Mutating a minibinder against a Chloroflexota RNA methyltransferase

The target is an RNA methyltransferase from Chloroflexota, possibly a single domain of it.

Target sequence: MTNWQSAAEAIKRTYTAKGRVASGCYSIEGIRLHERALRANAPLQLVLAAERYQEQPPARVQQLLAALPAADIPVYTVPDEVMTDLTDGRSLGGFLGLVKLPPPPALDAITQTPHPLLLITVDVVDPGNLGAMLRTGHASGITAFITIGGSDPFHSKAVRTSMGSLFKIPILPQADPGLLLAHLKKANIQTVGATAQNGIPLPQADFSGRGTAVFMGSEYFGLPEAIAHQLDSLVTIPMAEGIDSLSINAATAVILYEIGRKNV

Starting binder sequence: MSKKEKLEKAVKKNKKKLYDFLKKILETKLDEGLITKEQFDREMKEAEEKLAKFKTLEEVKEFYEEVRAKWLN

The two are predicted to dock like this:
């Protein structure tokens, strides 16, 4: 290890939006996420490992420490207090990795998949929710994850809550809504928005088209009217008396599951 | 509950939602290095003062659109 300080600085630069753009990288944290990155062949550039793992690491850690150099990924040992500082006290995993940002997929590539199921987030400002929605979408068979406004899906918290789904699903961050909607229309992809009230009851909604793009709005106020008015339909999840909303991730799961059920 | 009380409760609920929405936006921007702590504190104080004056859902909605325009676009 010749210079863990430079490697730590490279990781720290990814903690801001400007730093991610300037470096072309983001970071991942923890043993499991590094294992998932390796299995997905994510472009890991370097890894920091806590110095406590120099002596008698658990078998799982030993395996990871062997796999990283075998994949030609440099590993830098850092003082335990540096790892704690870089992870804002979450240091239980003792690993941080620098990963090259994927090039954003072209809209044509996204819309030309055989059976597109797209999850579009609009003004989702909590990066924890954003990562959770990506994970839910991945589990539900989405073919791409697209954000409009809101938080960056490569924010470190979104990366953590995605639990490795970010390595498996094409992600288009900060899409232009006008351009996106034009491409969806040209590709005959049905656009569906979620609304808390006055949409088509979800069990009655039709998803028989070539593919579906599901628009989920902010955690607090739903879809902006300007976007909602341009969609082919709005759907509402029927709820038991006395309750009027679900968390945005729960709503996403219900809608995506219903679409999948109807298309089996 | 009276119609007046239902409306007042709805306004109060939506004011809290908008405050929490703005707070989350600004916390994320602060964490990302896009604003300073001083900007965060100023914006939250100004928002709290504006929200305290609102009595209708239309006022809250208009401020929501201002927040979107300023911070999400």
């Amino acid at each position: 290890m010749t210079n863990w300080q430079s490697a730590a600085e490279a990781i720290k630069r990814t903690y801001t939006a400007k730093g991610r753009v300037a470096s072309g990288c983001y970071s991942i944290e923890g043993i499991r996420l590094h294992e998932r990155a390796l299995r997905a062949n994510a472009p890991l550039q370097l890894v920091l490992a806590a110095e406590r793992y120099q002596e008698q690491p658990p078998a799982r850690v030993q395996q990871l420490l062997a796999a990283l150099p075998a994949a030609d990924i440099p590993v830098y040992t850092v003082p335990d207090e540096v790892m704690t500082d870089l992870t804002d006290g979450r240091s239980l995993g003792g690993f941080l990795g620098l990963v090259k940002l994927p090039p954003p997929p072209a809209l044509d590539a996204i819309t030309q998949t055989p059976h597109p199921l797209l999850l579009i987030t609009v003004d989702v400002v909590d990066p924890g929710n954003l990562g959770a929605m990506l994970r839910t979408g991945h589990a539900s068979g989405i073919t791409a994850f697209i954000t409009i406004g809101g938080s960056d899906p490569f924010h470190s918290k979104a990366v953590r809550t995605s639990m490795g789904s970010l390595f498996k699903i094409p992600i288009l961050p900060q899409a232009d809504p006008g351009l996106l909607l034009a491409h969806l229309k040209k590709a005959n992809i049905q656009t569906v928005g979620a609304t808390a009230q006055n949409g088509i009851p979800l069990p009655q909604a039709d998803f028989s088209g070539r593919g579906t793009a599901v628009f989920m709005g902010s955690e607090y106020f739903g879809l902006p009217e300007a976007i909602a008015h341009q969609l082919d339909s709005l759907v509402t999840i029927p709820m038991a008396e006395g309750i009027d909303s679900l968390s945005i991730n729960a709503a996403t799961a219900v809608i995506l599951y219903e679409i999948g059920r109807k298309n089996v | 509950m009276s119609k007046k009380e239902k409306l007042e409760k709805a306004v109060k609920k939506n004011k809290k939602k908008l405050y929490d929405f703005l707070k989350k936006i600004l916390e994320t921007k602060l964490d990302e290095g896009l604003i300073t702590k001083e900007q965060f504190d100023r914006e939250m104080k100004e928002a709290e003062e504006k929200l305290a004056k609102f009595k209708t859902l239309e006022e809250v909605k208009e401020f929501y659109e201002e927040v979107r325009a300023k911070w999400l676009n």

All structures and outcomes below are predictions from a model, and none has been checked by experiment.

1. F21M, in the binder's first helix, ranks better than the starting design and becomes the baseline. The phenylalanine lies against target V125, Y220 and F221, while the methionine keeps the aromatic neighbors and, in this model, leaves V125. A flexible hydrophobic chain may fit beside those rings more easily than another rigid ring, though the contacts alone do not explain the gain.

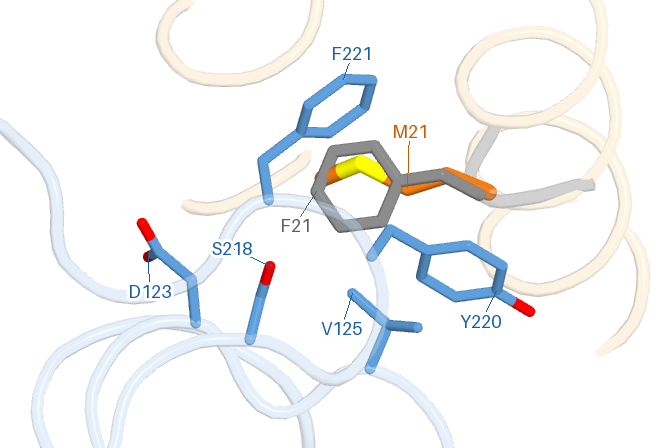
F21M, with the old side chain in gray, the new one in orange, and target D123, V125, S218, Y220 and F221 in blue. Dashes in these pictures mark polar contacts in a single prediction; the text follows the consensus of the predictions, so the two can differ.

2. K17Q, a turn earlier on helix 1, ranks worse, so the baseline keeps its lysine. Both side chains hydrogen-bond to the backbone of target Y220 and touch F221, but only lysine also rests against Y220. Its long hydrocarbon stem probably matters as well as its polar tip.

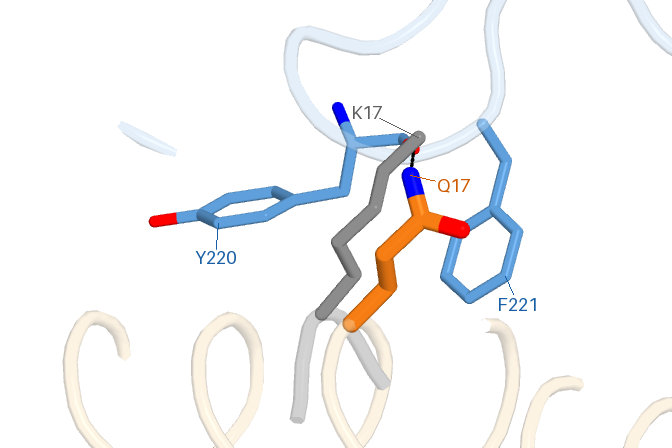
K17Q beside target Y220 and F221.

3. R68K, in helix 3, ranks about level with the baseline and is not kept. Lysine preserves the salt bridge to target D123 but gives up arginine's contact with P224. Elsewhere, binder L34 gains target T16, while binder K17 and L72 lose their packing against target Y220 and D123, respectively. In this background, retaining the salt bridge appears to be enough.

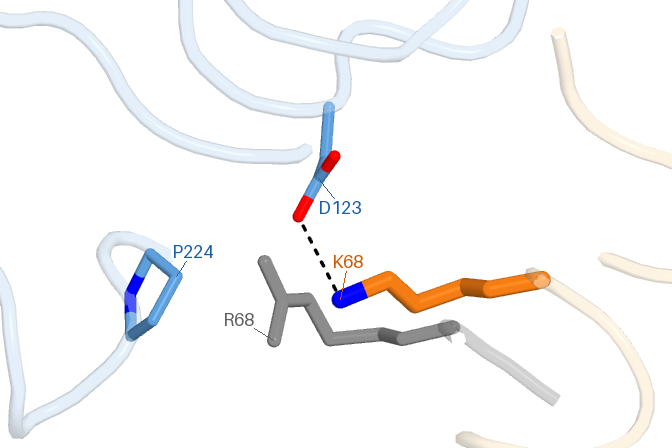
R68K with target D123 and P224.

4. L18Q, in helix 1, is inferior by the score and is dropped. Leucine sits against target F221, whereas glutamine finds no lasting partner here. Binder K17 and T28 also lose packing against target Y220 and P127, although binder E32 gains a backbone hydrogen bond and packing with target A17. A polar amide is likely a poor substitute for leucine beside an aromatic ring.

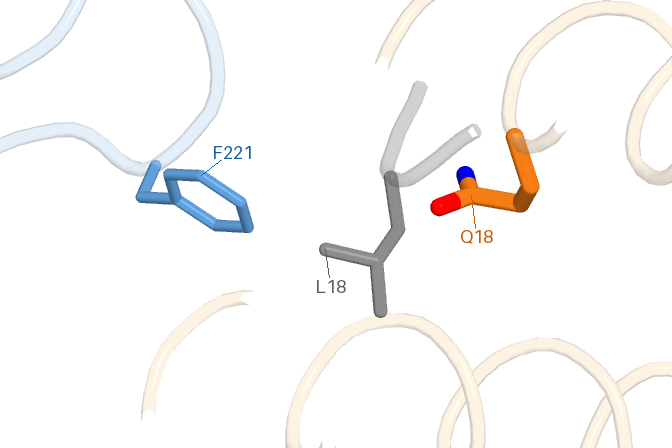
L18Q next to target F221.

5. R68P ranks far worse than the baseline and is discarded. Proline touches target F221, but the D123 salt bridge and P224 contact are gone. The effects spread: binder K17 loses its hold on target Y220 and F221, binder I25 meets F221, and binder E32 bonds to the backbone of target A17 while approaching the like-charged D152. Proline lacks a backbone NH, so it may distort helix 3 on top of removing the charge.

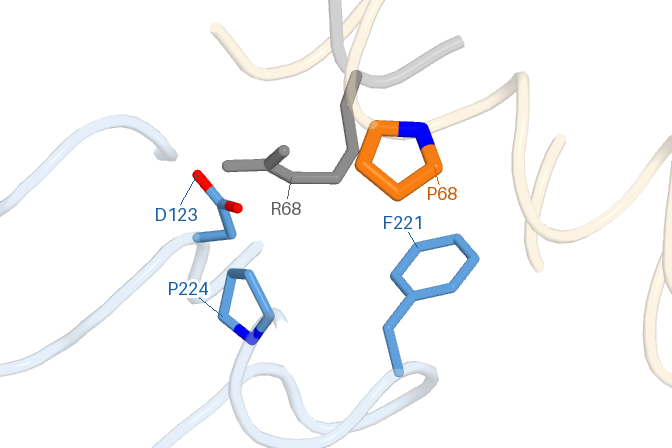
R68P among target D123, F221 and P224.

6. With K17G the design ranks worse, and lysine stays. Glycine only grazes target Y220 and F221 and loses the hydrogen bond to the Y220 backbone. Binder K24 also loses a salt bridge to target D126, though binder T28 gains a hydrogen bond to the backbone of target V125. The missing side chain is the simplest explanation, perhaps compounded by glycine's low helix propensity.

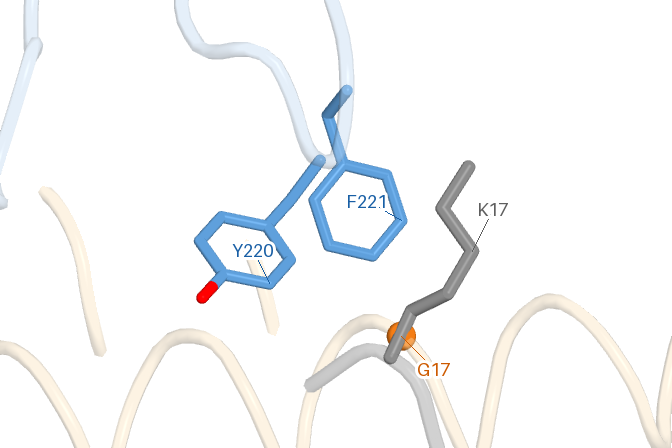
K17G with target Y220 and F221.

7. The double mutant K17Q and I25V, both in helix 1, is inferior by the score, and neither mutation is kept. Glutamine again retains the hydrogen bond to target Y220 without lying against that residue. Valine touches target V125 just as isoleucine does. Since K17Q ranks worse alone, it could account for the result, and valine evidently does not rescue it.

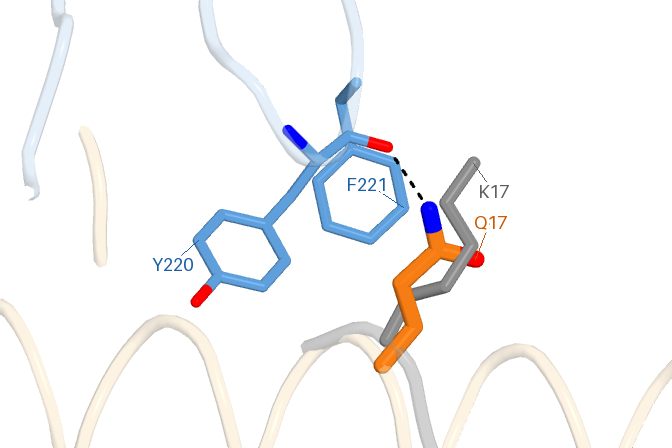
K17Q from the double mutant, near target Y220 and F221.

8. E32D, near the end of helix 1, is superior by the score and joins F21M in the baseline. Aspartate keeps glutamate's salt bridge to target R20 and its contact with H155. It adds packing against target T16 and A17, and hydrogen-bonds to the A17 backbone through both main chain and side chain. The shorter acid seems to let the helix end settle closer, outweighing a nearby negative charge on target D152 and the loss of binder L72's contact with target V125.

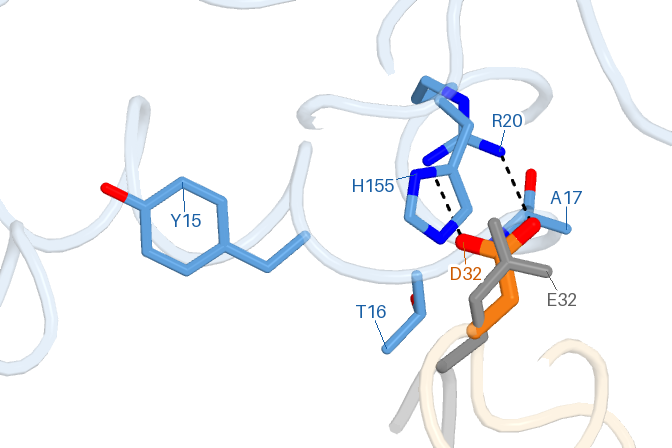
E32D surrounded by target Y15, T16, A17, R20 and H155.

9. M21R and D31P together rank far worse, leaving the baseline unchanged. In that baseline, binder M21 nestles among target V125, Y220 and F221, and binder D31 hydrogen-bonds to target H155. The mutant cannot be placed reliably on the target, so there are no new contacts to interpret. A charge in a hydrophobic patch and a proline in helix 1 are both plausible causes, and this pair cannot separate them.

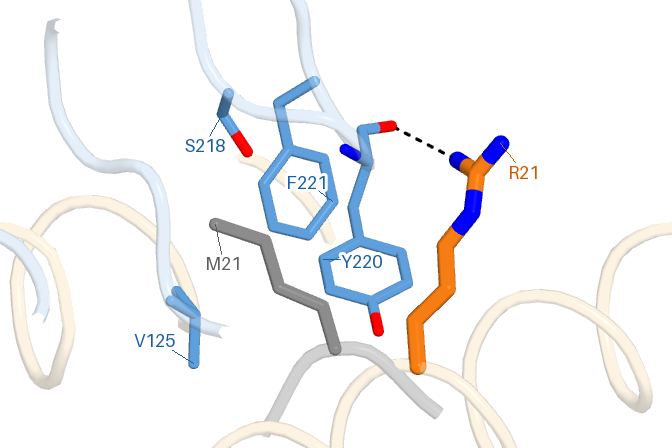
M21R with target V125, S218, Y220 and F221.

10. L18Q, now tried on the baseline carrying E32D, ranks far worse and is rejected. This time glutamine stays against target F221, as leucine does, so a lost contact does not explain the drop. Taken with mutant 4, this suggests that the position needs hydrophobic character, and that simply reaching the ring is insufficient.

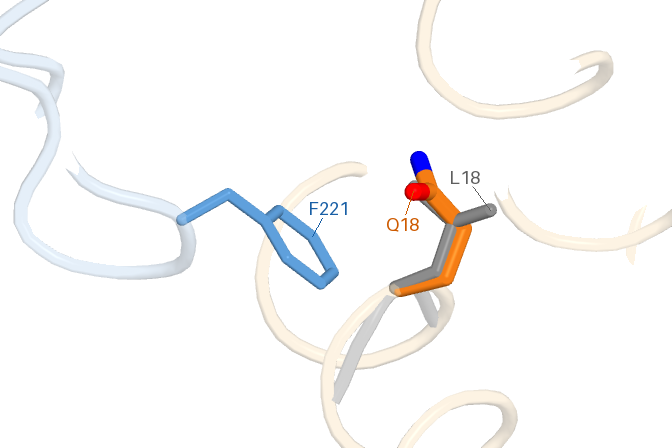
L18Q alongside target F221.

11. R68E is far inferior by the score, so arginine remains. Glutamate still touches target P224, but it puts a negative charge next to target D123 where there had been a salt bridge. With the packing retained, the switch from attraction to repulsion is the likely cause.

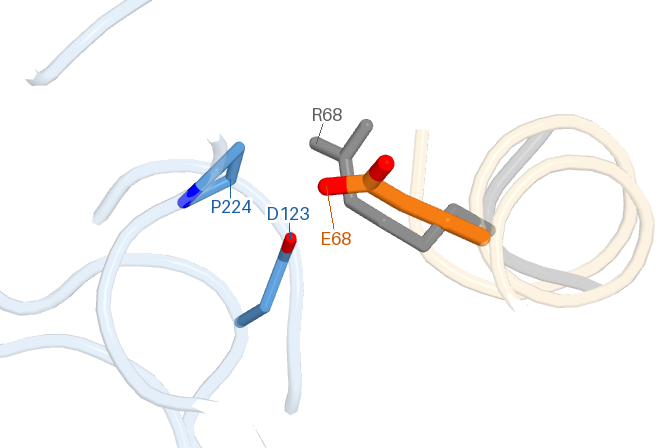
R68E near target D123 and P224.

12. D20T, in helix 1, leaves the ranking essentially unchanged and is not adopted. The baseline's aspartate only brushes target Y220, and threonine makes fuller contact with it. That extra contact brings no evident benefit, which suggests that this binder position is peripheral.

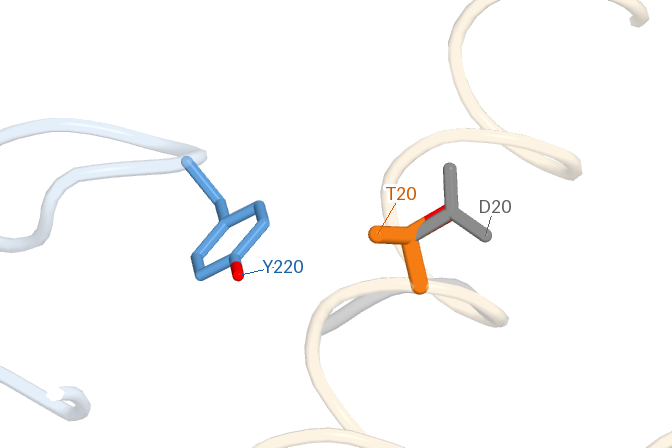
D20T beside target Y220.

13. K61H, in helix 3, ranks about the same, and the baseline keeps K61. Lysine forms a salt bridge with target E225, while histidine has no persistent contact with the target. This ion pair apparently contributes little, as is often true of salt bridges that compete with water.

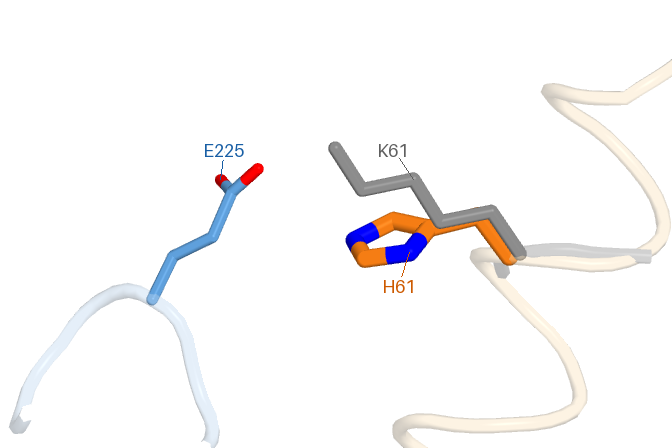
K61H with target E225.

14. D20K combined with I25A ranks better, and both helix 1 mutations enter the baseline. Lysine, like the aspartate before it, hardly reaches target Y220, and alanine maintains isoleucine's contact with target V125. Binder T28 gains a hydrogen bond to the V125 backbone. A smaller residue at 25 might let the helix approach that loop, or the charge change at 20 might help, but neither mutation is tested alone.

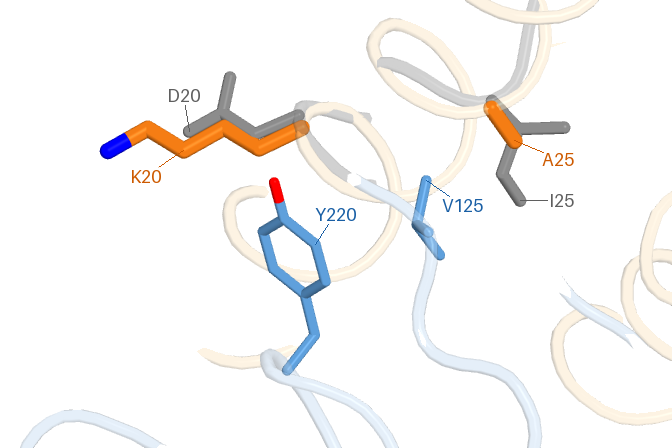
I25A and D20K with target V125 and Y220.

15. R68K, repeated on this newer baseline, ranks far worse and is not carried forward. Lysine now touches target D123 without forming a salt bridge, and the P224 contact is gone. Binder T28 loses its hydrogen bond to target V125, and binder D32 draws away from target H155 and D152. In mutant 3 the same substitution keeps the bridge and is neutral, so tolerance of lysine seems to depend on whether the surrounding interface lets it pair with D123.

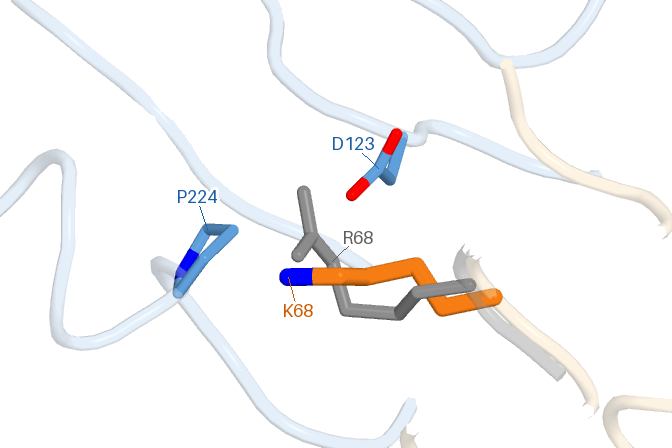
R68K beside target D123 and P224.

16. D32N is far inferior by the score, and aspartate stays. Asparagine keeps the main-chain hydrogen bond and packing with target A17, but the salt bridge to target R20 becomes an ordinary hydrogen bond. The side-chain bond to A17 and the contact with target H155 disappear, as does binder T28's bond to target V125. Because the two side chains are nearly the same size, the charge is probably what counts, even with target D152 close by.

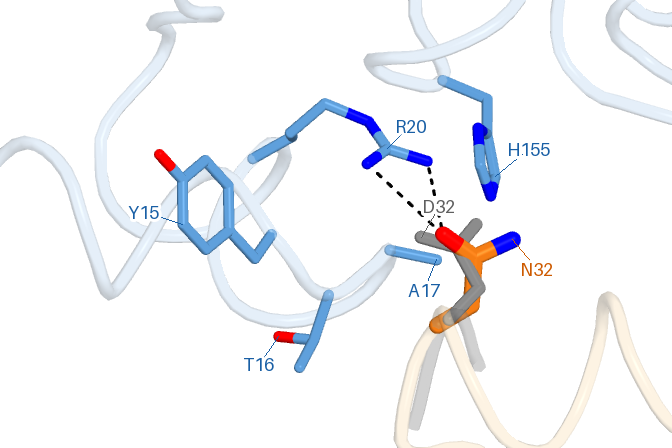
D32N among target Y15, T16, A17, R20 and H155.

17. Pairing L18D with D31E gives a mutant that ranks far worse and is set aside. Aspartate still touches target F221, and glutamate preserves the hydrogen bond to target H155. Binder K17 loses packing against target Y220, binder R68 gains it against target D123, and binder D32 moves away from target D152. Given the L18Q results, a charge against F221 is the main suspect, although D31E may contribute.

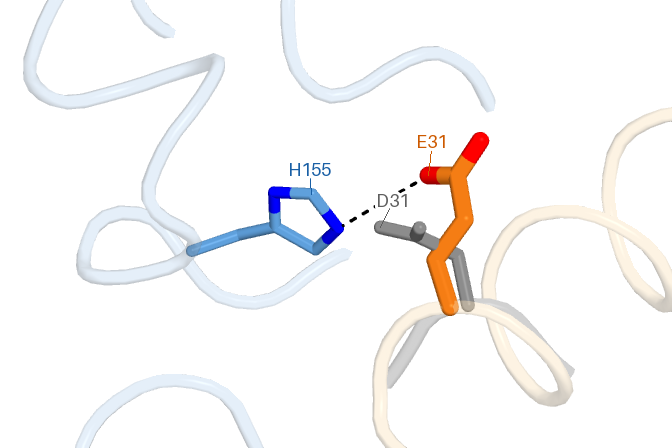
D31E next to target H155.

18. D31L ranks worse, so the baseline stands. Aspartate's hydrogen bond to target H155 gives way to glancing contacts between leucine and target Y15 and H155. This spot seems to suit a polar partner for the histidine and to offer little burial for a hydrophobic group.

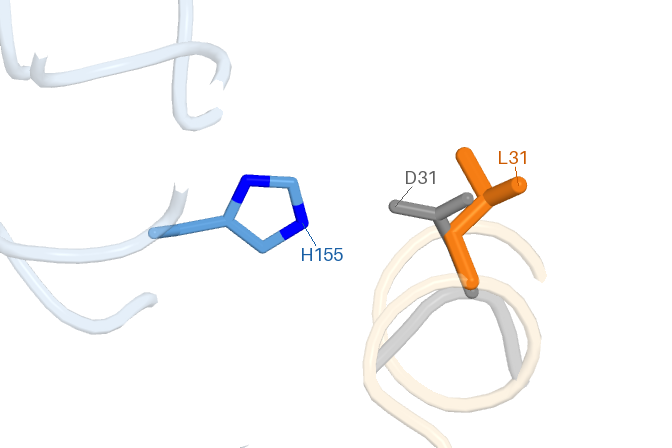
D31L with target H155.

The best design overall is mutant 14, which carries D20K, F21M, I25A and E32D. It ranks far better than the starting binder, and its interface is predicted with confidence.

Final binder sequence: MSKKEKLEKAVKKNKKKLYKMLKKALETKLDDGLITKEQFDREMKEAEEKLAKFKTLEEVKEFYEEVRAKWLN

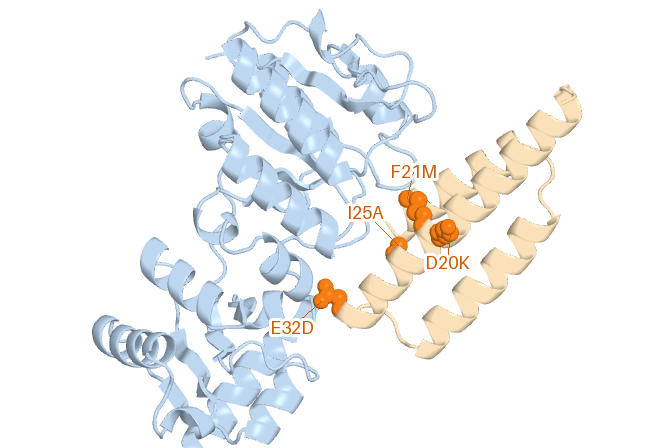
The whole final complex, with the target in pale blue, the binder in pale orange, and the side chains changed by D20K, F21M, I25A and E32D as orange spheres.

Around target Y220 and F221, the predictions favor nonpolar surfaces from the binder: leucine at 18, methionine over phenylalanine at 21, and lysine at 17, whose stem covers the rings while it also hydrogen-bonds to the Y220 backbone. Binder Y64 touches this patch too, but is never varied. Along target V125 to P127, the best design uses binder K24 for a salt bridge, T28 for a hydrogen bond to the backbone, and a small residue at 25, although alanine is supported only in combination with D20K.

The predictions also favor two charged anchors on the binder. One is aspartate at 32, which pairs with target R20 and bonds to the backbone of target A17, with binder D31 engaging target H155 next door. The other is arginine at 68, which pairs with target D123 more dependably than lysine does. Binder positions 20 and 61 look more permissive. For predicted binding, the things to avoid are polar or charged residues at 18, glutamine or glycine at 17, leucine at 31, a neutral amide at 32, and any change at 68 that gives up the salt bridge, including proline and glutamate.